# Fitting a minibinder to ribose 5-phosphate isomerase B

The surface covered on the target, bacterial ribose 5-phosphate isomerase B, centres on a leucine-bearing loop and the helix that follows it. That helix presents proline, phenylalanine, lysine and methionine, and a neighbouring helix adds a glutamate. A 73-residue minibinder lays its first helix and first strand across this patch.

Target sequence: MEKKIIIMGADPSGYELKNSVKEHLLAKNYTIKDITESGPIGYCDVGDKVGEIISEHPEYVGFAFCGTGMGVSISANKHKNVYCGVCESVTTARFCKIINNCNMLSMGGLLITPFKANMMVDAYLEATFSQGFTEATPDDLKCGLKSMKAVENRIYKS

Starting binder sequence: SRYQELLREGDREARELVAEWLEENGLSMEDVELDVDVIVIPLPRLGRSVVIITIIILRPDGTVHIIVRIRIV

Structure prediction before any mutation:
Amino acid sequence: MEKKIIIMGADPSGYELKNSVKEHLLAKNYTIKDITESGPIGYCDVGDKVGEIISEHPEYVGFAFCGTGMGVSISANKHKNVYCGVCESVTTARFCKIINNCNMLSMGGLLITPFKANMMVDAYLEATFSQGFTEATPDDLKCGLKSMKAVENRIYKS
Amino acid sequence: SRYQELLREGDREARELVAEWLEENGLSMEDVELDVDVIVIPLPRLGRSVVIITIIILRPDGTVHIIVRIRIV
Repeated sequence: MEKKIIIMGADPSGYELKNSVKEHLLAKNYTIKDITESGPIGYCDVGDKVGEIISEHPEYVGFAFCGTGMGVSISANKHKNVYCGVCESVTTARFCKIINNCNMLSMGGLLITPFKANMMVDAYLEATFSQGFTEATPDDLKCGLKSMKAVENRIYKS
Repeated sequence: SRYQELLREGDREARELVAEWLEENGLSMEDVELDVDVIVIPLPRLGRSVVIITIIILRPDGTVHIIVRIRIV
């Protein structure tokens, strides 16, 4: 299985959690670009910078961290092609990929511990869009994603 | 911060509880599905916090085991 390229970033409240998740993923031989390797930056900038990269490379995966996960997600989701899920559980991390094909996941360093976060990112990374969900068919999920893309295209008309 | 320190302490305790349970049951991490919550609730008027650890373990046979720990610190 081909490993995805992971883009990471964190503000001061998410920085320690980001480092823990980074260490976990490096031990699993993922390729990581950490835009905050030399220190945290503000959550608006984290979301913007990670979101910009994912917008240009929606096949990459973005993991963004702040106090609650919400600020980085709001900022990242301003970019076209970015679908960031704020996740607080293994289930939401898995389902944001399966149901919505999210290419970014965000977490809160004030809310999520490293033990849980590591399980969350593992569940996200092993999940495949439209596969393994019993409440809708793969075709239903593909139609849902197509509908979301249509909304995005209408808003971002150039 | 003290909040993040308590989360870290709760995380370590959660890992220890899972490891102890797995050993007692002859299972490894690969044998189960887990969910873990560590919640820190500050009580400013008392200068203390409540730390709640909840662990849900799904066994290979589909049955569920739940561990709950609550501390006032």

All structures and binding effects described here are computed predictions, not laboratory measurements. Every substitution is made in the binder, and each mutant is built from and compared with the current lead, the best design so far.

## The first helix and the loop beyond it

Would A14T be expected to mature affinity? Yes, predicted affinity rises, and this mutant becomes the current lead. Alanine and threonine both rest against target F115 from the binder's first helix, but threonine is larger and may fill the space beside the ring better. Binder M29 and L34 now also reach F115, and binder L7 meets target L111. In exchange, binder D11 loses its hydrogen bond to target T113 and its packing against F115, and binder V36 loses a backbone hydrogen bond to target K116.

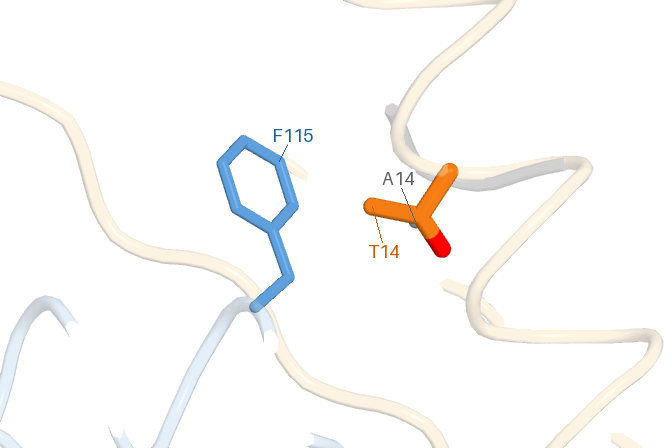
A14T beside target F115, with the old side chain in gray, the new one in orange and the target in blue. The close-ups each come from a single predicted structure, whose polar contacts are dashed; some don't hold up in repeat predictions, and the text doesn't count them.

Does R8K improve predicted binding, or is it a liability? It's a liability, so arginine stays. Both side chains form a salt bridge from the first helix to target E16, and the contacts alone do not explain the difference. Arginine's broad, flat charged group may pair with a carboxylate more favorably than lysine's amine does.

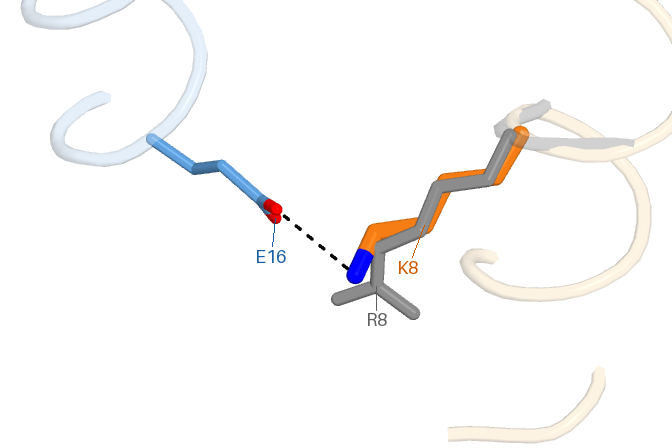
R8K next to target E16.

Would M29L be a gain or a loss for modelled binding? Neither one, and the current lead keeps methionine. Binder M29 reaches target F115 from a loop, whereas leucine makes no lasting contact with the target. Elsewhere, binder L7 picks up target T113. The loop's contact with the ring appears dispensable in this setting, or else is compensated.

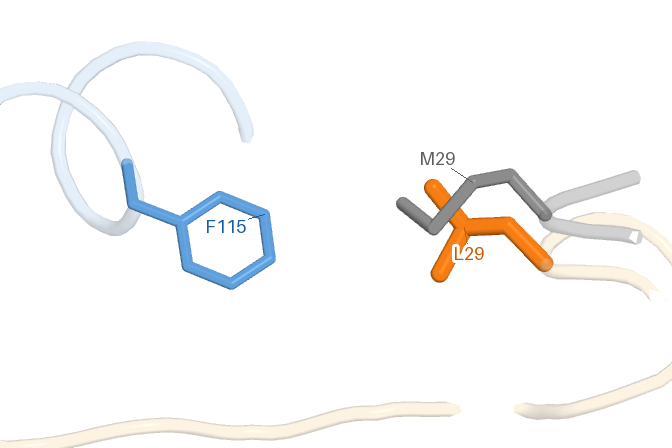
M29L near target F115.

Is predicted binding lower or higher after D11I? Much lower, and the mutant is dropped. Binder D11 lies against target T113 and P114 and accepts a hydrogen bond from the backbone of F115. With isoleucine, the binder has no reliable placement on the target. Backbone NH groups at the start of a helix need acceptors, a role that aspartate fills well and a hydrocarbon side chain cannot, which plausibly contributes to the loss.

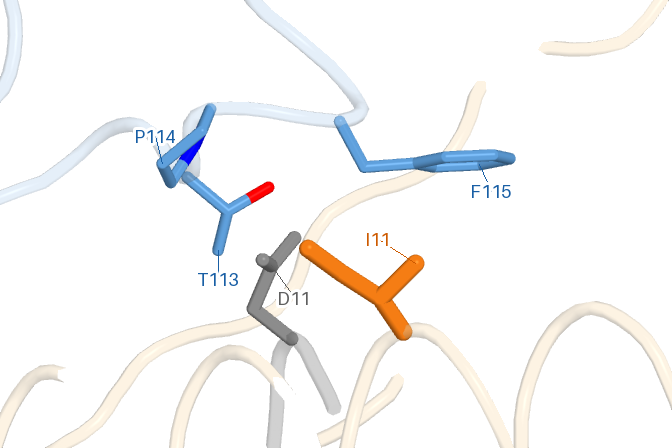
D11I with target T113, P114 and F115.

Would R15F count as an affinity-maturing change? No, it sharply erodes predicted affinity and is set aside. Binder R15, in the first helix, leans on target F115, but the mutant has no dependable bound arrangement. Pairing aromatic rings can be favorable, yet a rigid ring may not fit where arginine's flexible chain does.

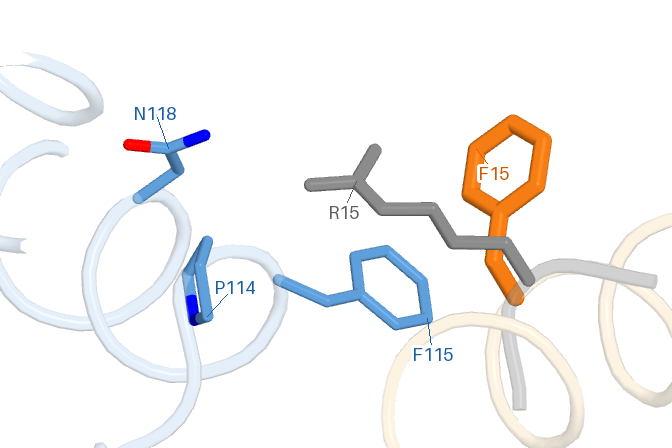
R15F among target P114, F115 and N118.

## The first strand and the preceding loop

Does combining M29L, D35Y and D37W improve binding, or is it a liability? It's a serious liability in the prediction, and the current lead stands. Before the change, binder M29 touches target F115, binder D35 grazes target V90 and M119, and binder D37 forms a salt bridge with target K116. Afterwards, the complex is too uncertain to interpret. The strand trades two negative charges for bulky rings, but this mutant alone cannot show which substitution is responsible.

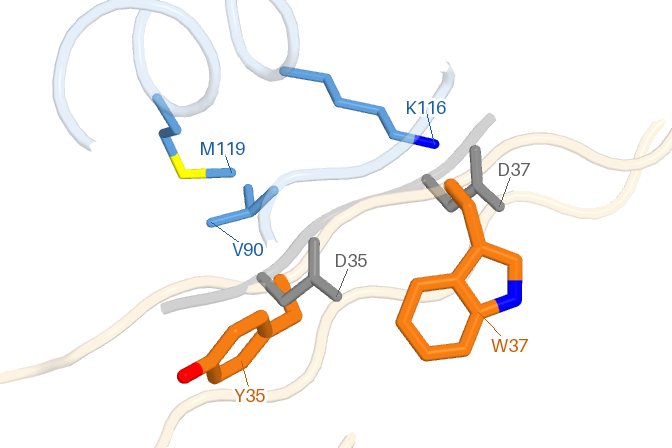
D37W and D35Y near target V90, K116 and M119, with the mutant overlaid on the earlier design's pose.

Would D37W alone be a gain or a loss? A predicted gain, and it joins A14T in the current lead. The salt bridge to target K116 disappears, and tryptophan only brushes that lysine, so the local contacts offer little explanation.

The benefit may come from how the whole binder settles. Binder Y3 and D11 regain hydrogen bonds to the target's L110 backbone and T113, respectively, and binder M29 reaches target M119. Meanwhile, binder Q4, L7 and L34 let go of target S13, L111 and F115, respectively. Tryptophan by itself evidently does not account for the previous mutant's loss.

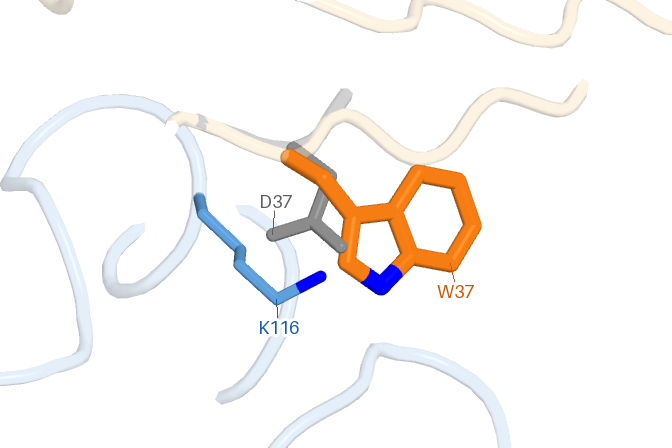
D37W alongside target K116.

Is computed binding lower or higher after M29V? Lower, so methionine remains. Binder M29 now touches both F115 and M119 of the target, and the shorter valine holds on to neither. Leucine also gives up contact in the earlier mutant, at no apparent cost, so separation from F115 is not the whole explanation. The newer M119 contact may matter, or valine's branching near the backbone may suit this loop poorly.

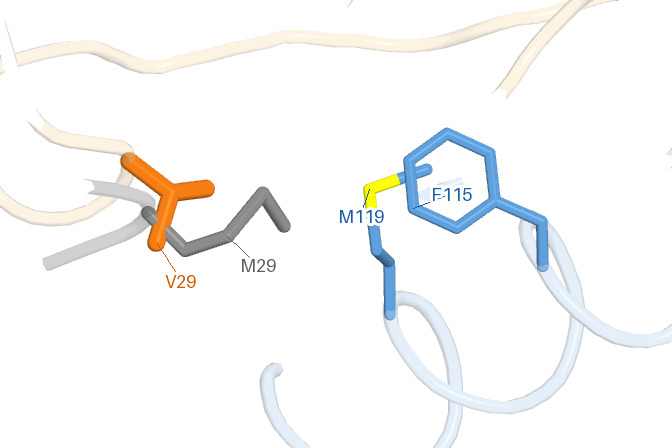
M29V with target F115 and M119.

## Along the face of the first helix

Would Q4H, D11Y and L34V together mature affinity? No, predicted affinity falls steeply, and none is kept. In the current lead, binder Q4 skims target L110, binder D11 hydrogen-bonds to target T113 and the F115 backbone, and binder L34 sits against target M119. The mutant finds no convincing way to dock. A large ring in place of the compact aspartate is a reasonable suspect, given D11I, but its effect is not isolated here.

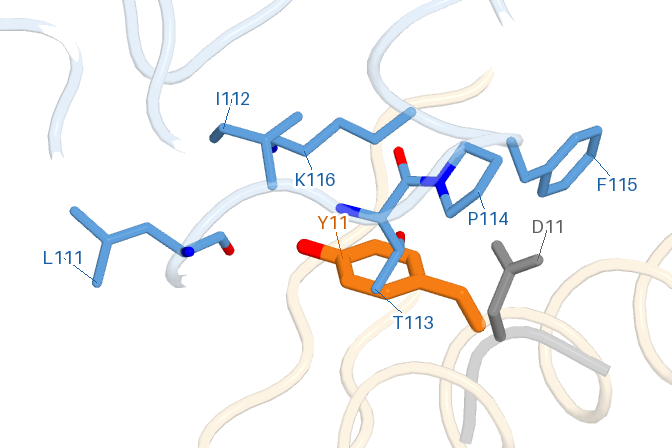
D11Y beside target L111 through K116, with the mutant overlaid on the earlier design's pose.

Does R15M help modelled binding, or is it a liability? It's a liability, and arginine is retained. Methionine still lies against target F115, so no lost contact accounts for the decline. A flexible nonpolar chain seems enough to preserve the arrangement, while arginine's charged end may add something, perhaps an attraction to the aromatic ring.

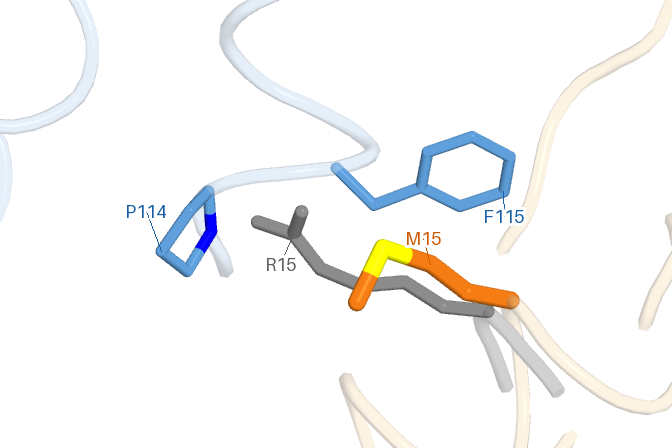
R15M close to target P114 and F115.

Would R15W be a gain or a loss for binding? A large predicted loss, which leaves the current lead unchanged. With tryptophan replacing the arginine against target F115, no trustworthy complex emerges. Both aromatic replacements fare very poorly and methionine less so, suggesting that this position accommodates a slender, flexible chain more readily than a ring.

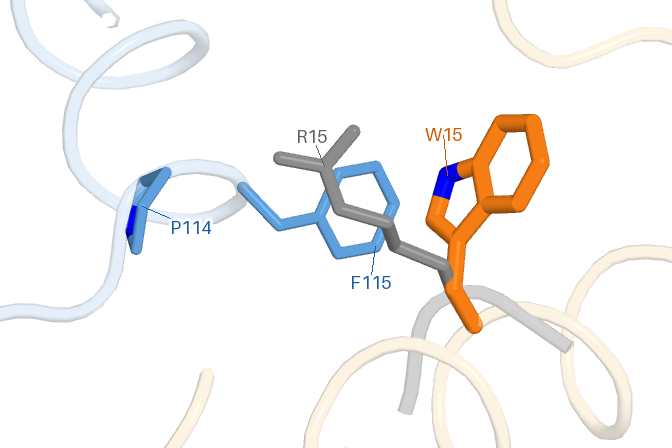
R15W near target P114 and F115, with the mutant overlaid on the earlier design's pose.

## The amino terminus and the strands

Is predicted binding lower or higher after Y3R? Neither; it is essentially the same, and tyrosine stays in the current lead. Near the start of the first helix, both side chains hydrogen-bond to the backbone of target L110. Arginine also nestles against that leucine, without a clear benefit. The shared ability to donate a hydrogen bond may make them interchangeable here.

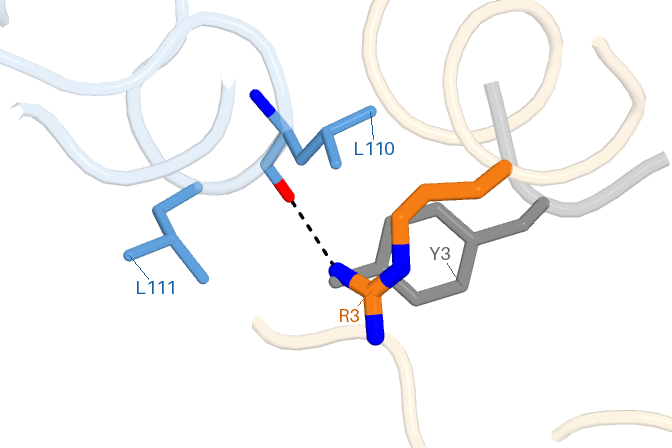
Y3R beside target L110 and L111.

Would Y3L with D35E and V38F be considered affinity-maturing? No, the combination erodes predicted affinity and is discarded. Binder L3 touches target L110, but its side chain cannot supply the hydrogen bond. Binder E35 keeps aspartate's contacts with target V90 and adds S89 and T91, while losing the salt bridge to target K116. Binder F38 meets target T113, as valine does.

Elsewhere, binder L34 gains target F115 and binder W37 gains target S89. However, binder D11 loses its hydrogen bond to target T113, and binder M29 and V36 lose packing against target M119 and K116, respectively. The forfeited polar contacts may outweigh the additions, though no single substitution can be blamed.

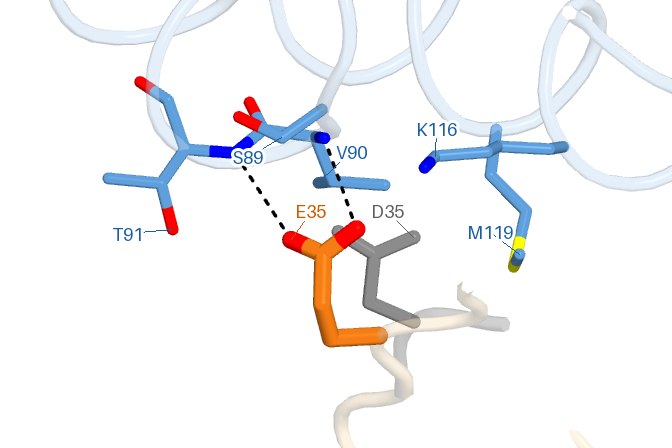
D35E with target S89, V90, T91, K116 and M119.

Does Y3R with R48K and V50L improve binding, or is it a liability? It improves predicted binding, and all three enter the current lead. Binder R3 again keeps the backbone hydrogen bond to target L110 and adds packing there, while binder M29 slips away from target M119. Positions 48 and 50, in the binder's second strand, have no persistent target contact before or after. Because Y3R alone is neutral, the strand substitutions probably contribute, perhaps through the binder's own fold, but the contacts do not reveal how.

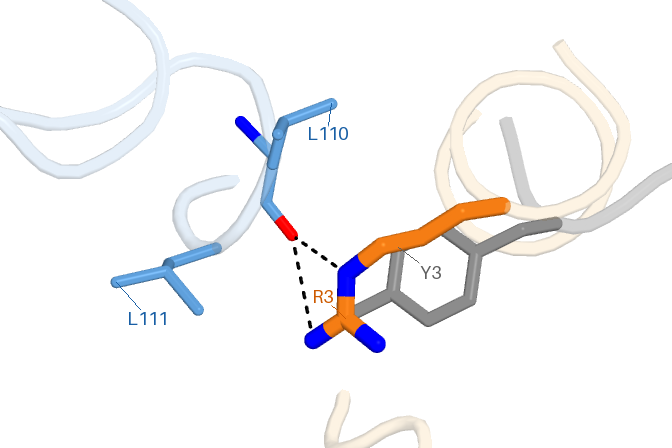
Y3R facing target L110 and L111.

Would R3Y, W37D and V38I together be a gain or a loss? A heavy loss in modelled binding, so the current lead holds. Beforehand, binder R3 engages target L110, binder W37 lightly touches target K116, and binder V38 rests on target T113. The mutant cannot be placed with any certainty. Two substitutions restore starting residues and the third enlarges valine. Undoing the favorable D37W may contribute, but isoleucine's own effect is unknown.

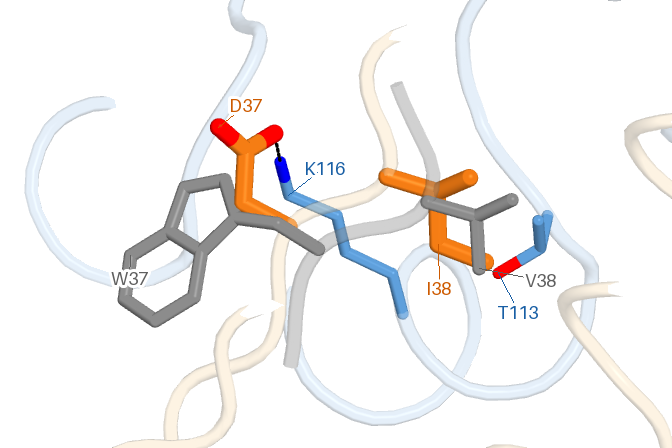
V38I and W37D next to target T113 and K116.

Is binding expected to be lower or higher after R3Y, T14A and W37D? Far lower, and these reversions are not kept. Binder Y3 has only glancing contact with target L110, as does binder A14 with target F115. Binder D35 and V36 also lose packing against target V90 and K116, respectively. Binder D37 recovers its salt bridge with K116, but that apparently cannot make up for a looser fit across the interface.

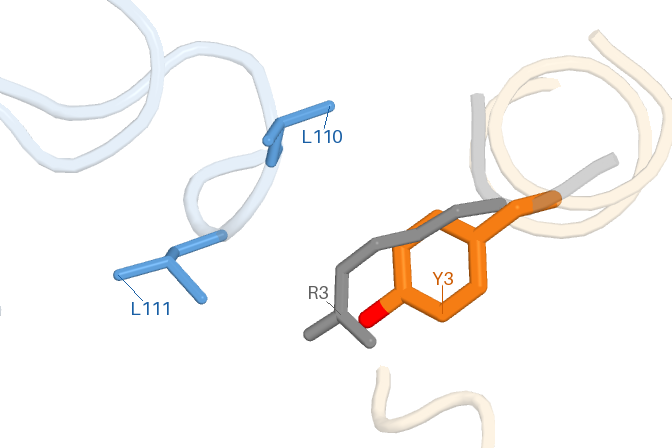
R3Y near target L110 and L111.

## Around the start of the target helix

Would V36H mature affinity? No, computed affinity declines, and valine stays. In the first strand, binder V36 fits against target F115, K116 and M119. Histidine preserves the backbone hydrogen bond to K116 and adds a hydrogen bond to target T113, but gives up M119. Binder D11 loses its own bond to T113, and binder V18 and M29 leave F115, although binder L34 gains it. The larger, polar ring may disturb this nonpolar cluster and compete with D11.

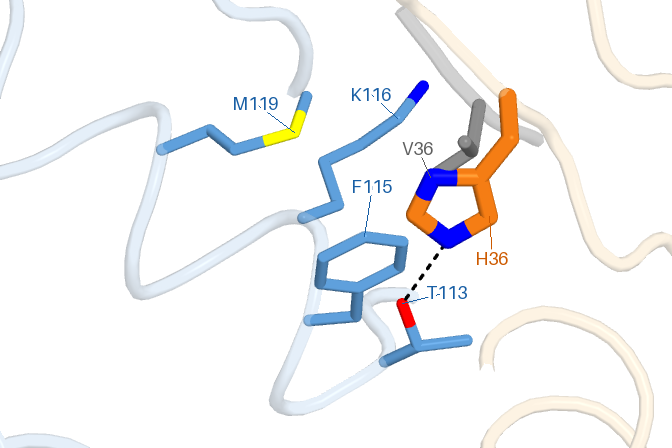
V36H among target T113, F115, K116 and M119.

Does D11E improve predicted binding, or is it a liability? It's a major liability, and the mutant is dropped. Glutamate retains the hydrogen bonds to target T113 and the F115 backbone, still touches T113 and P114, and even adds packing against F115. Binder D35 loses its packing against target V90, which hardly explains so large a decline. The longer side chain may have to strain to reach the same partners.

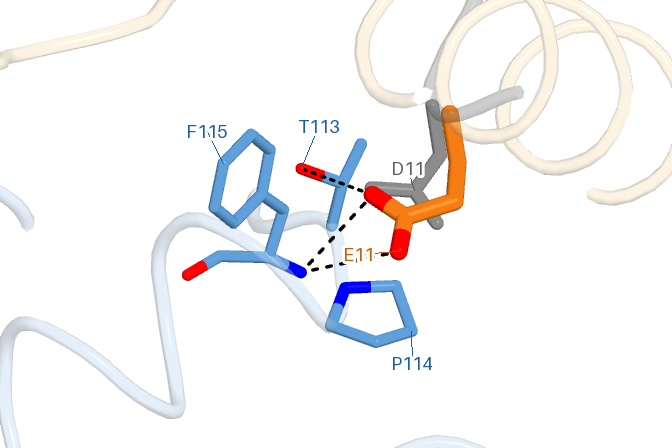
D11E against target T113, P114 and F115.

Would D11T be a gain or a loss? A large predicted loss, so aspartate remains. Where binder D11 bonds to target T113 and the F115 backbone, threonine yields no credible bound structure. It is polar, but shorter, branched and uncharged. Together with the other replacements here, this suggests that the site depends on both aspartate's charge and its reach.

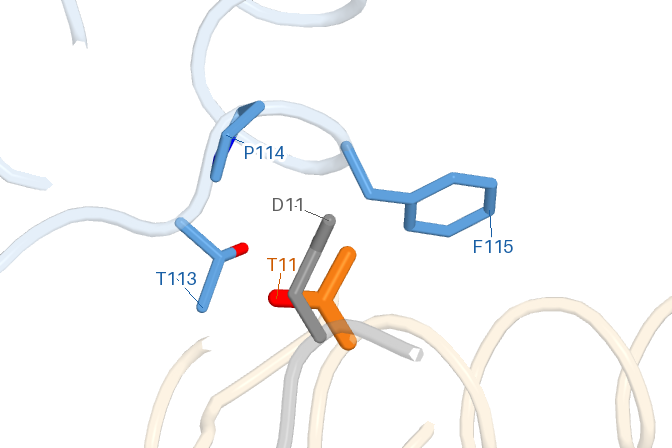
D11T alongside target T113, P114 and F115.

## The whole interface

The best design overall carries Y3R, A14T, D37W, R48K and V50L. It is predicted to bind far better than the starting design, and its interface is modelled with confidence.

Final binder sequence: SRRQELLREGDRETRELVAEWLEENGLSMEDVELDVWVIVIPLPRLGKSLVIITIIILRPDGTVHIIVRIRIV

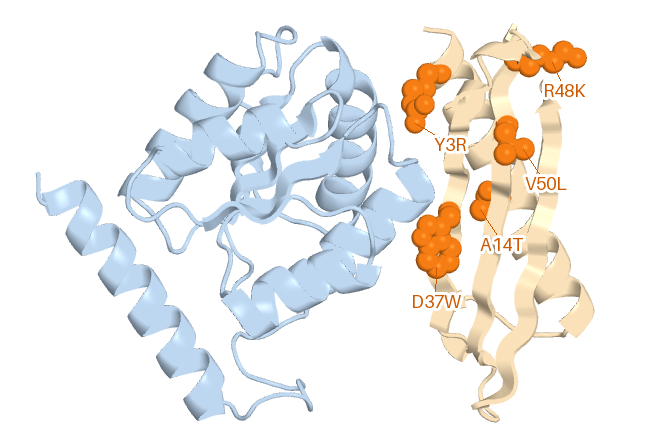
The whole final complex, with the target in pale blue, the binder in pale orange and the side chains that differ from the start as orange spheres.

Above all, the predictions favor aspartate at binder position 11, hydrogen-bonded to target T113 and the backbone of F115. Around the F115 ring, they favor a close fit from binder T14, R15, V18, M29 and V36, with threonine preferred to alanine at 14 and flexible, charged arginine at 15. Along the strand, compact, nonpolar V36 also makes a backbone hydrogen bond to target K116, while binder L34 covers target M119 and binder D35 pairs with K116.

Toward the edges, the predictions favor arginine at binder position 8 opposite target E16, and accept tyrosine or arginine at 3 as a donor to the target's L110 backbone. They prefer tryptophan to aspartate at 37, despite the lost salt bridge. Binder K48 and L50 are supported only in combination with R3.

The changes to avoid, on the same computed evidence, are replacing binder D11, even with glutamate, and placing an aromatic ring or methionine at 15, lysine at 8, valine at 29 or histidine at 36.